A nanobody against a DUF1902 domain-containing protein

The starting design was a nanobody of 120 residues, modelled against a DUF1902 domain-containing protein from Sphingomonadaceae. It lay across several of the target's strands and loops, with CDR2 reaching to helical residues beside them.

Target sequence: MRESFELKVHLDRDEDTGRWFVSSSDIPGLWLEADNPVALMERIASAAPELIELNLDEIVESCRARQDGVRVKEWKPTARPSIRPVFDSPLELAYV

Starting nanobody: QVQLVESGGGLVQAGGSLRLSCAASGSILNIVAMGWYRQAPGKQREVVATSYLFLGIEYADSVKGRFTISRDNDKNTVDLQMNNLKPEDTADYYCRAMLAGHDNKREKYWGQGTQVTVSS

This is the structural model for those sequences.
Amino acid sequence: MRESFELKVHLDRDEDTGRWFVSSSDIPGLWLEADNPVALMERIASAAPELIELNLDEIVESCRARQDGVRVKEWKPTARPSIRPVFDSPLELAYV
Amino acid sequence: QVQLVESGGGLVQAGGSLRLSCAASGSILNIVAMGWYRQAPGKQREVVATSYLFLGIEYADSVKGRFTISRDNDKNTVDLQMNNLKPEDTADYYCRAMLAGHDNKREKYWGQGTQVTVSS
């Protein structure tokens, strides 16, 4: 099995507007908002592949540095990275 | 820190046009989005238009085809051209900037607002 890695994308709620936004991201340039977290995830899924390809060298270097305190010169991902969404605010549920 | 200064608001008749401008100054290198929100009396602020640094432009459905957002990187400004104005466009309009930080946190900045009144 080839090694893969995860890119974290943090989602949070803007208290001023009620919109959801990317509060931090391992993917350079991935700054988006949407009316709700489902819509935000759809926009992230649409935009992320191109941004990952455009910035792959920077992303790989950042991930390599995080893998250990000593750089592993031979480490390279062999599969496309996956996205791990992290929700920094609770989802609001509608109860009847 | 970033400072945002809006201009261009005023009173206009329905069907008319206005152009809002927002100038950013200070630590502007980390701005990742700029845009416009509005707030009518008794309502929550709502998005009007946002220009993302790399990901294009978003418009509220109620303004598509009538409003156009544009950026001038040399002047560090974002403008909102508002055409075919309607009374329901009456609101305080706020410029907004979103900044990225070195620790991957983003800060949000708002201008002081400019009033737009559309009379019927």
């Amino acid at each position: 099995m080839r090694e893969s890695f995860e890119l974290k994308v943090h989602l949070d709620r803007d208290e001023d507007t009620g919109r959801w936004f990317v509060s931090s991201s391992d993917i350079p340039g991935l700054w988006l908002e949407a009316d709700n977290p489902v819509a935000l995830m759809e926009r992230i899924a649409s935009a992320a592949p191109e941004l990952i390809e455009l910035n792959l060298d920077e992303i790989v270097e950042s991930c390599r540095a995080r893998q250990d305190g000593v750089r592993v010169k031979e480490w390279k991902p062999t599969a496309r990275p996956s996205i791990r969404p992290v929700f920094d605010s609770p989802l609001e549920l509608a109860y009847v | 820190q970033v400072q945002l200064v809006e201009s261009g608001g005023g009173l206009v008749q329905a069907g008319g046009s206005l152009r809002l401008s927002c100038a950013a100054s200070g630590s502007i290198l980390n701005i990742v989005a700029m845009g416009w929100y509005r707030q009518a009396p008794g309502k929550q602020r709502e998005v009007v238009a946002t220009s993302y640094l790399f990901l294009g432009i978003e418009y509220a459905d109620s303004v598509k085809g009538r409003f156009t957002i544009s950026r001038d990187n040399d002047k560090n400004t974002v403008d909102l051209q508002m055409n075919n104005l309607k009374p329901e466009d009456t609101a305080d309009y706020y410029c907004r900037a979103m900044l990225a930080g070195h620790d991957n946190k983003r800060e949000k900045y708002w201008g002081q607002g400019t009033q737009v009144t559309v009379s019927s």

Residues are numbered sequentially along each chain, not by an antibody scheme. The binder's CDR1, CDR2 and CDR3 all touched the target's Trp31, while its framework residues Tyr37, Gln44, Val47 and Trp110 lay along the target's stretch from Asp16 to Arg19. All structures and outcomes here came from computational prediction, not from measurement. Each step mutated the binder and was compared with the baseline, the best design up to that point.

The first step was Leu99→Asn, at a CDR3 position with no steady contact to the target. Predicted recognition of the target was about equal to that of the baseline. Asn99 found no partner either, which probably explains why a polar side chain could replace a hydrophobic one. The mutation was not kept.

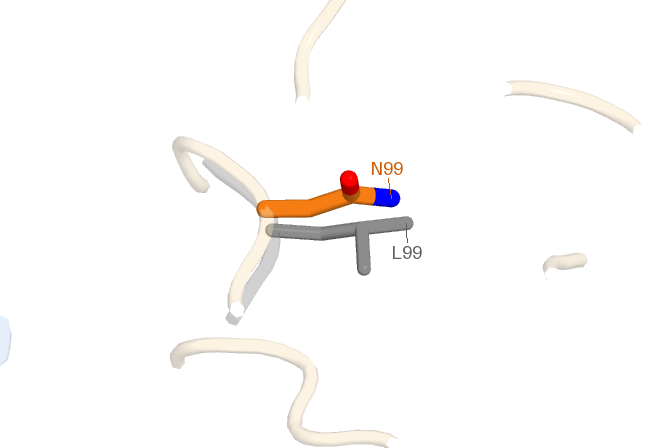
Leu99→Asn, with the old side chain gray and the new one orange; target residues, blue in the close-ups, are too distant to be drawn here. These views use one predicted model apiece and draw its polar contacts as dashes; a bond that most other predictions lack is treated as absent in the text.

Lys108→Phe changed a CDR3 residue that packed against the target's Asp14 and Phe21. Introducing it was predicted to leave binding essentially intact. Phe108 touched the same two residues, suggesting that a ring could stand in for the lysine's hydrocarbon stem, although hydrogen bonds shifted elsewhere. The baseline retained its lysine.

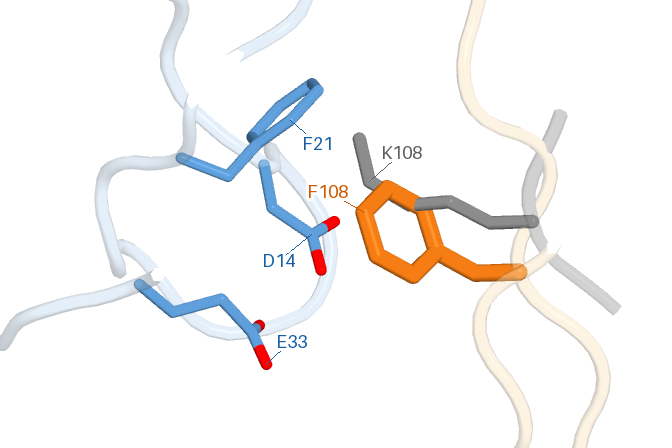
Lys108→Phe beside the target's Asp14, Phe21 and Glu33.

Tyr52→Glu was paired with Arg96→Asn. Tyr52, in CDR2, packed against the target's Trp31 and Leu32 and hydrogen-bonded to the backbone of Glu33; Arg96, in CDR3, formed salt bridges with the target's Asp14 and Glu33. The variant was predicted to be much the weaker binder and was discarded. The model could not place it reliably. A carboxylate near Glu33 may have been unfavorable, but the two effects could not be separated.

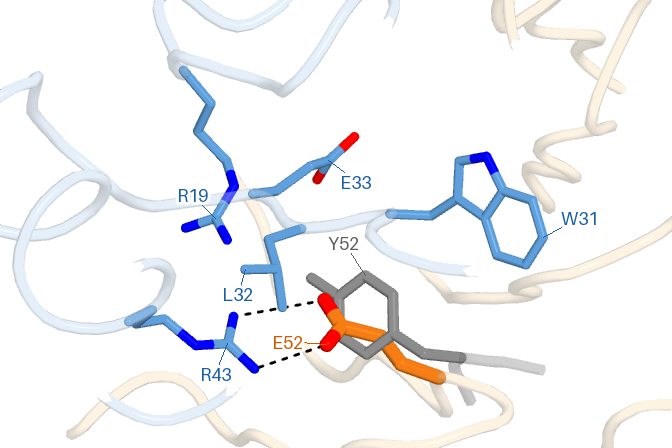
Tyr52→Glu with the target's Trp31, Leu32 and Glu33.

Tyr52→Trp and Lys108→Met together altered the ring beside the target's Trp31 and Leu32 and the lysine against its Asp14 and Phe21. They left the modelled hold on the target far looser, with no dependable binding mode, and were dropped. Since position 108 had tolerated an uncharged residue, the bulkier indole was the likelier cause, though it was not tested alone.

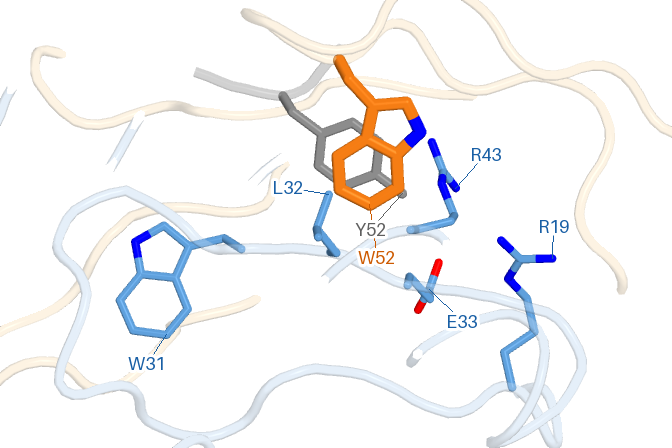
Tyr52→Trp with the target's Trp31, Leu32, Glu33 and Arg43.

Leu55→Arg replaced a CDR2 side chain resting on the target's Leu30, Leu32, Ala47 and Leu51. In this variant, predicted recognition was far poorer than in the baseline, and no convincing complex emerged. A long, charged side chain was probably hard to accommodate on this nonpolar patch. Leucine stayed.

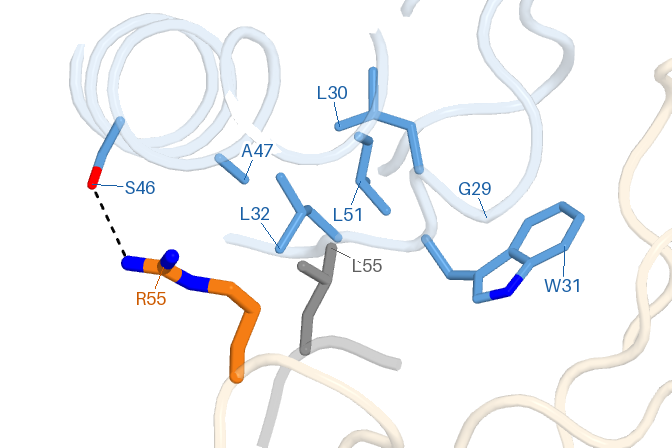
Leu55→Arg at the target's Leu30, Leu32, Ala47 and Leu51.

Tyr52→Ser removed the ring that lay on the target's Trp31 and Leu32 and bonded to the Glu33 backbone. Introducing it was predicted to lower binding. Ser52 only grazed Trp31, and the binder's Leu55 and Glu58 also lost contacts, including the salt bridge from Glu58 to the target's Arg19. Serine was apparently too short to bring its hydroxyl to the target backbone, and it was not adopted.

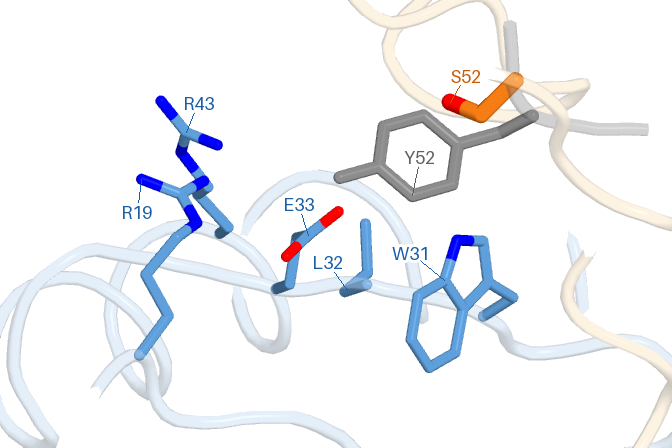
Tyr52→Ser with the target's Arg19, Trp31, Leu32 and Glu33.

The next step combined Tyr52→Ala with Arg96→Phe, again changing the tyrosine along the target's Trp31 to Glu33 and the arginine paired with its Asp14 and Glu33. This variant was expected to bind far more weakly than the baseline. Its position on the target was uncertain. Neither new side chain could hydrogen-bond to Glu33, a plausible cost, but their separate shares were unknown. Both were set aside.

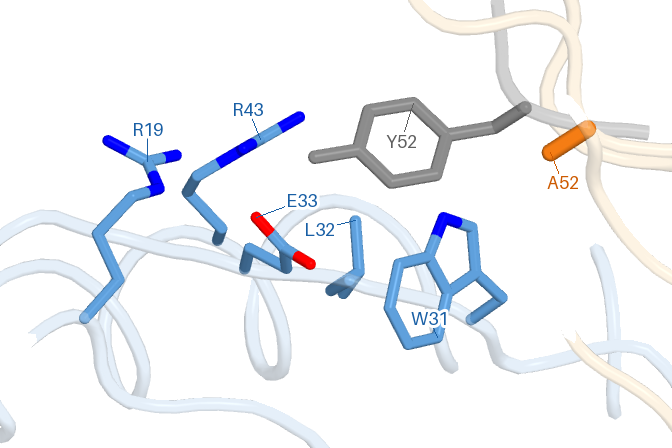
Tyr52→Ala with the target's Trp31, Leu32 and Glu33.

Leu55→Phe put a larger hydrophobic group where leucine met the target's Leu30, Leu32, Ala47 and Leu51. It left the predicted hold looser. Phe55 kept three of those partners but lost Leu30, and the binder's Tyr52 came away from the target's Trp31. The patch seemed to discriminate by size and shape, so that extra nonpolar surface was no advantage in itself. The baseline was unchanged.

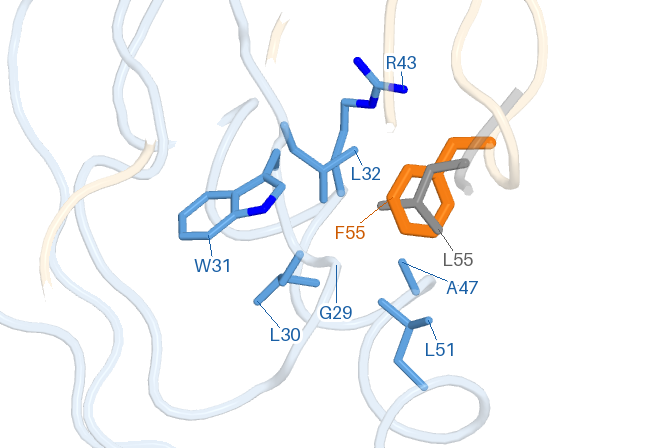
Leu55→Phe among the target's Leu30, Leu32, Ala47 and Leu51.

Met98→Lys placed a positive charge at a CDR3 position that packed on the target's Glu33. Computed recognition was poorer than in the baseline. Lys98 formed no salt bridge with Glu33 and merely brushed the target's Phe21, while the binder's Tyr52 lost its backbone hydrogen bond and Ala100 left the target's Trp31. Methionine, which was retained, probably served as packing that a charged tip disturbed.

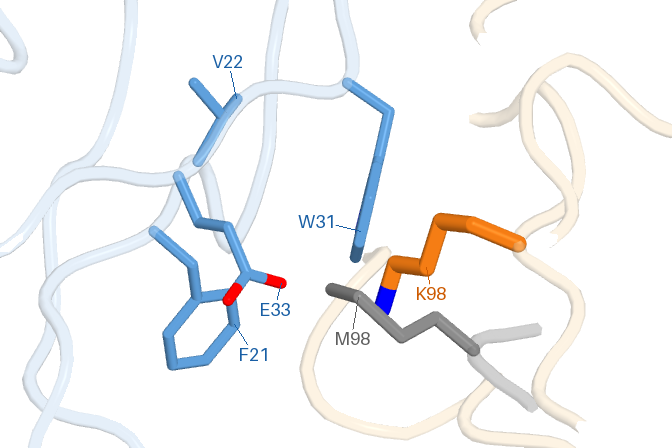
Met98→Lys with the target's Phe21, Trp31 and Glu33.

Asn104→Arg lengthened a CDR3 residue that touched the target's Ser24. Introducing it was predicted to leave binding about intact. Arg104 made no lasting contact, and the binder's Arg106 and Lys108 lost packing against the target's aromatic residues. The contacts did not explain why these losses cost so little. The mutation was not carried forward.

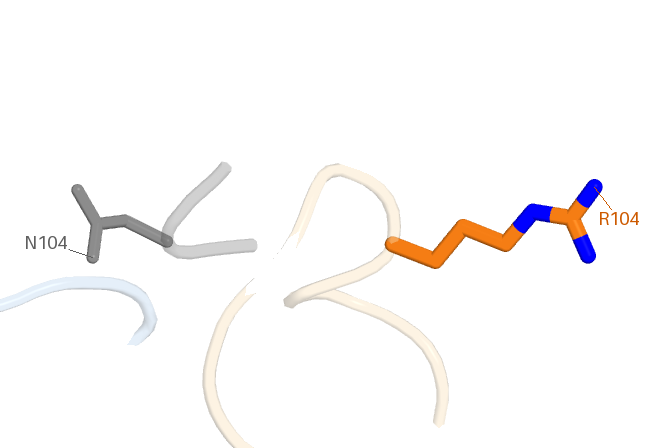
Asn104→Arg, with the old binder laid onto the new pose and no target residue near enough to be drawn.

Arg96→Tyr exchanged the arginine that formed salt bridges with the target's Asp14 and Glu33 for a neutral ring. The variant was predicted to be the stronger binder, and it became the baseline. Tyr96 itself made only slight contact with Glu33, but the binder's Tyr37 gained a hydrogen bond to the target's Arg19, Met98 reached Trp31, and Asn104 bonded to the Ser25 backbone. The binder's Arg106 now paired with Asp14 and Glu33, and Lys108 with Asp14 and Asp16. Removing one of several clustered positive charges may have let the others settle more favorably.

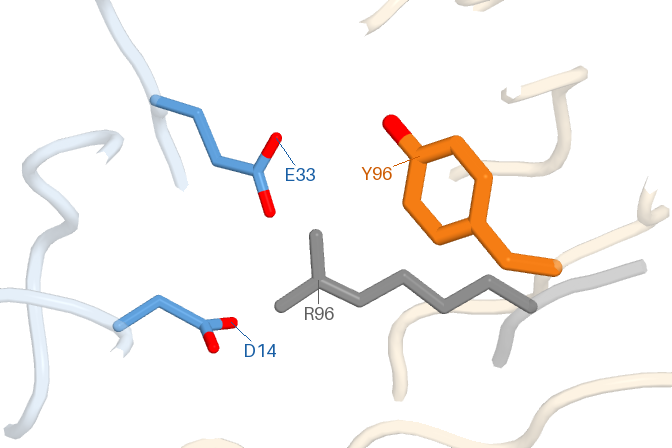
Arg96→Tyr beside the target's Asp14 and Glu33.

Tyr52→Phe removed only the hydroxyl from the residue that packed on the target's Trp31 and Leu32 and bonded to the Glu33 backbone. It left the predicted hold far looser than in the new baseline, and no reliable pose was found. With the serine result, this suggested that the position needed both a hydroxyl and a ring to deliver it. The contacts did not show why serine, tested on the earlier baseline, had cost less. Tyrosine stayed.

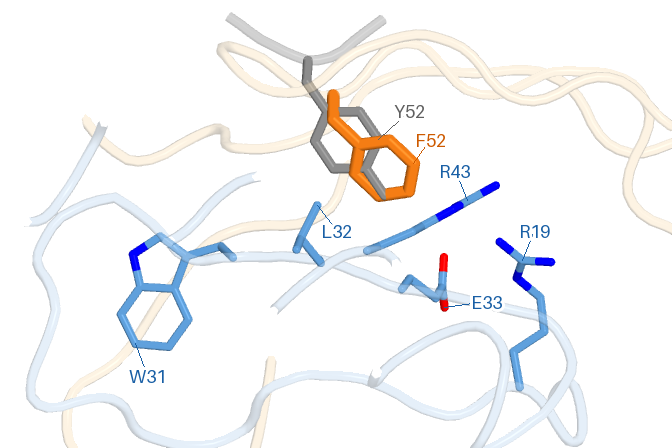
Tyr52→Phe with the target's Trp31, Leu32, Glu33 and Arg43.

Val32→Asp was made together with Leu55→Ile. The binder's Val32, in CDR1, touched the target's Trp31, and Leu55 now rested on the target's Leu32 and Leu51. Predicted recognition was poorer than in the baseline. Asp32 still touched Trp31 and Ile55 added Leu30, but the binder's Ala100 left Trp31 and Asn104 lost its bond to Ser25. Either a carboxylate against the indole or isoleucine's different branching could have been responsible, and neither was kept.

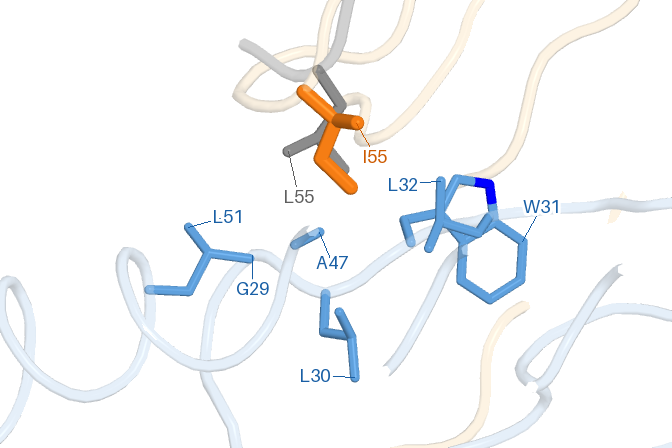
Leu55→Ile at the target's Leu30, Leu32 and Leu51.

Glu58→Asp and Lys108→Leu changed two charged residues: Glu58, in CDR2, formed salt bridges with the target's Arg19 and Arg43, and Lys108 with its Asp14 and Asp16. Introducing the pair was predicted to lower binding sharply, and the model gave no trustworthy complex. Aspartate may have been too short to span both arginines, and leucine could not pair with the acids; either could have mattered. Both were rejected.

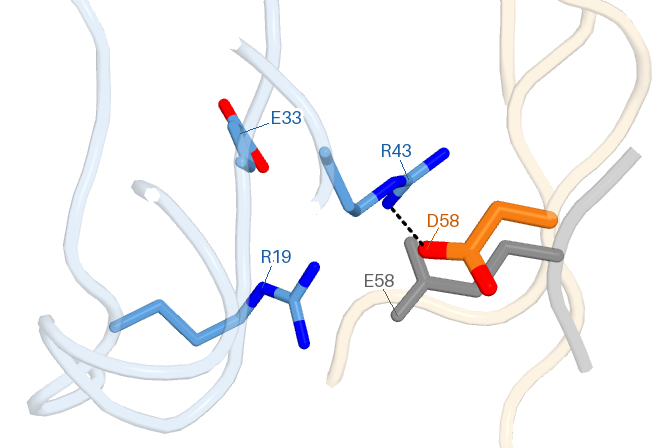
Glu58→Asp with the target's Arg19, Glu33 and Arg43.

Leu55→Met came with Asn104→Glu. The leucine touched the target's Leu32 and Leu51, and the asparagine hydrogen-bonded to its Ser25 backbone. The variant was expected to be much the weaker binder and was not retained. It had no well-defined pose, so contacts offered no explanation, although a more flexible residue at 55 and a new negative charge facing an acidic target were both possible causes.

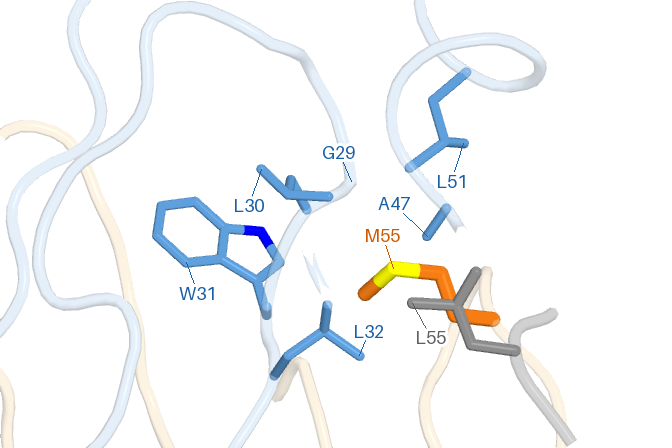
Leu55→Met at the target's Leu30, Leu32, Ala47 and Leu51.

Arg106→Met altered a CDR3 residue that formed salt bridges with the target's Asp14 and Glu33, packed on Phe21, Ser23 and Trp31, and made a backbone-to-backbone hydrogen bond with Ser23. It left the modelled hold far looser. Met106 preserved the packing and the backbone bond but lost both salt bridges, while the binder's Lys108 switched from Asp16 to Glu33. The charged guanidinium group therefore appeared to be central, and arginine was kept.

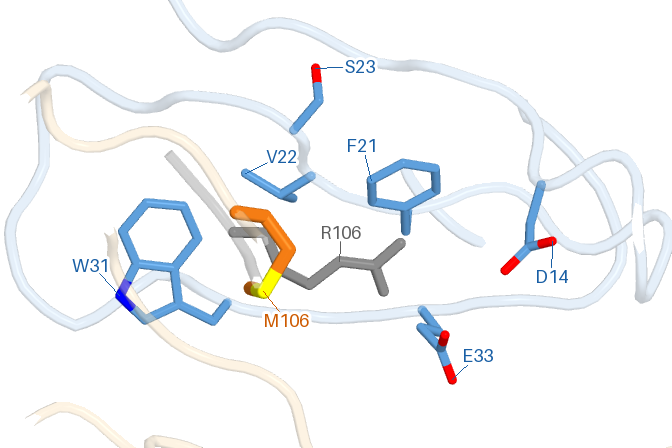
Arg106→Met among the target's Asp14, Phe21, Ser23, Trp31 and Glu33.

Leu55→His was combined with Ala100→Val. Leu55 lay on the target's Leu32 and Leu51, and Ala100, in CDR3, on its Trp31. Predicted recognition was improved over the baseline, and both mutations were adopted. His55 kept Leu32, gave up Leu51 and hydrogen-bonded to the backbone of the target's Gly29, while Val100 stayed on Trp31. A compact ring able to bond at the patch's edge may have helped, as may fuller packing on the indole, but neither mutation was tested alone.

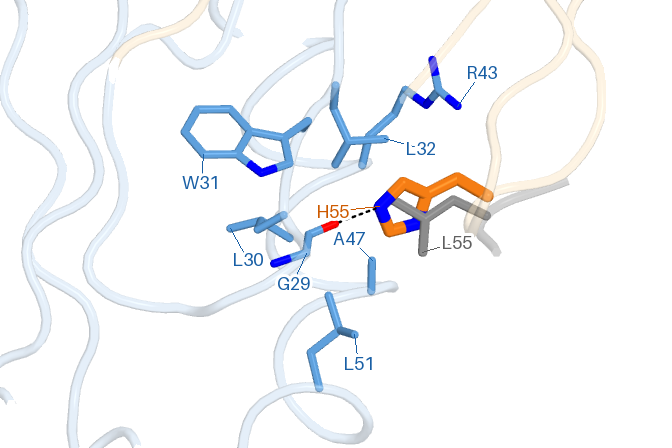
Leu55→His with the target's Gly29, Leu30, Leu32 and Leu51.

The best design overall thus carried Leu55→His, Arg96→Tyr and Ala100→Val. It was predicted to bind far better than the start, with moderate confidence in the modelled interface. In it, Tyr96 hydrogen-bonded to the target's Glu33, and Tyr52 to both the Glu33 backbone and Arg43.

Final nanobody: QVQLVESGGGLVQAGGSLRLSCAASGSILNIVAMGWYRQAPGKQREVVATSYLFHGIEYADSVKGRFTISRDNDKNTVDLQMNNLKPEDTADYYCYAMLVGHDNKREKYWGQGTQVTVSS

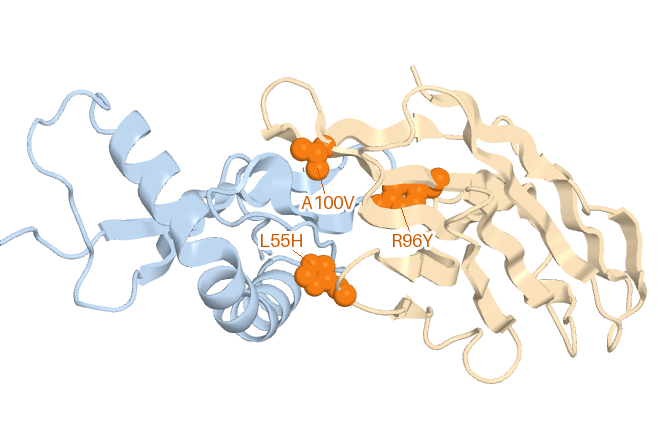
The whole final complex, with the target pale blue, the binder pale orange and the side chains that differ from the start as orange spheres.

For this target, the predictions favored a binder with tyrosine at 52, reaching the target's Glu33 backbone, and arginine at 106, pairing with its Asp14 and Glu33. With that arginine present, neutral tyrosine was preferred to a second arginine at 96. The favored design also set uncharged Val32, Met98 and Val100 against the target's Trp31, Glu58 between its Arg19 and Arg43, and Lys108 by its Asp14 and Asp16, though the evidence for most of these came from paired mutations. Position 55 was selective, doing best as histidine in company with Val100, whereas 99, 104 and 108 each tolerated a substitution in the starting design. The changes to avoid were replacing Tyr52, removing the charge at 106, putting lysine at 98, and placing arginine or phenylalanine at 55.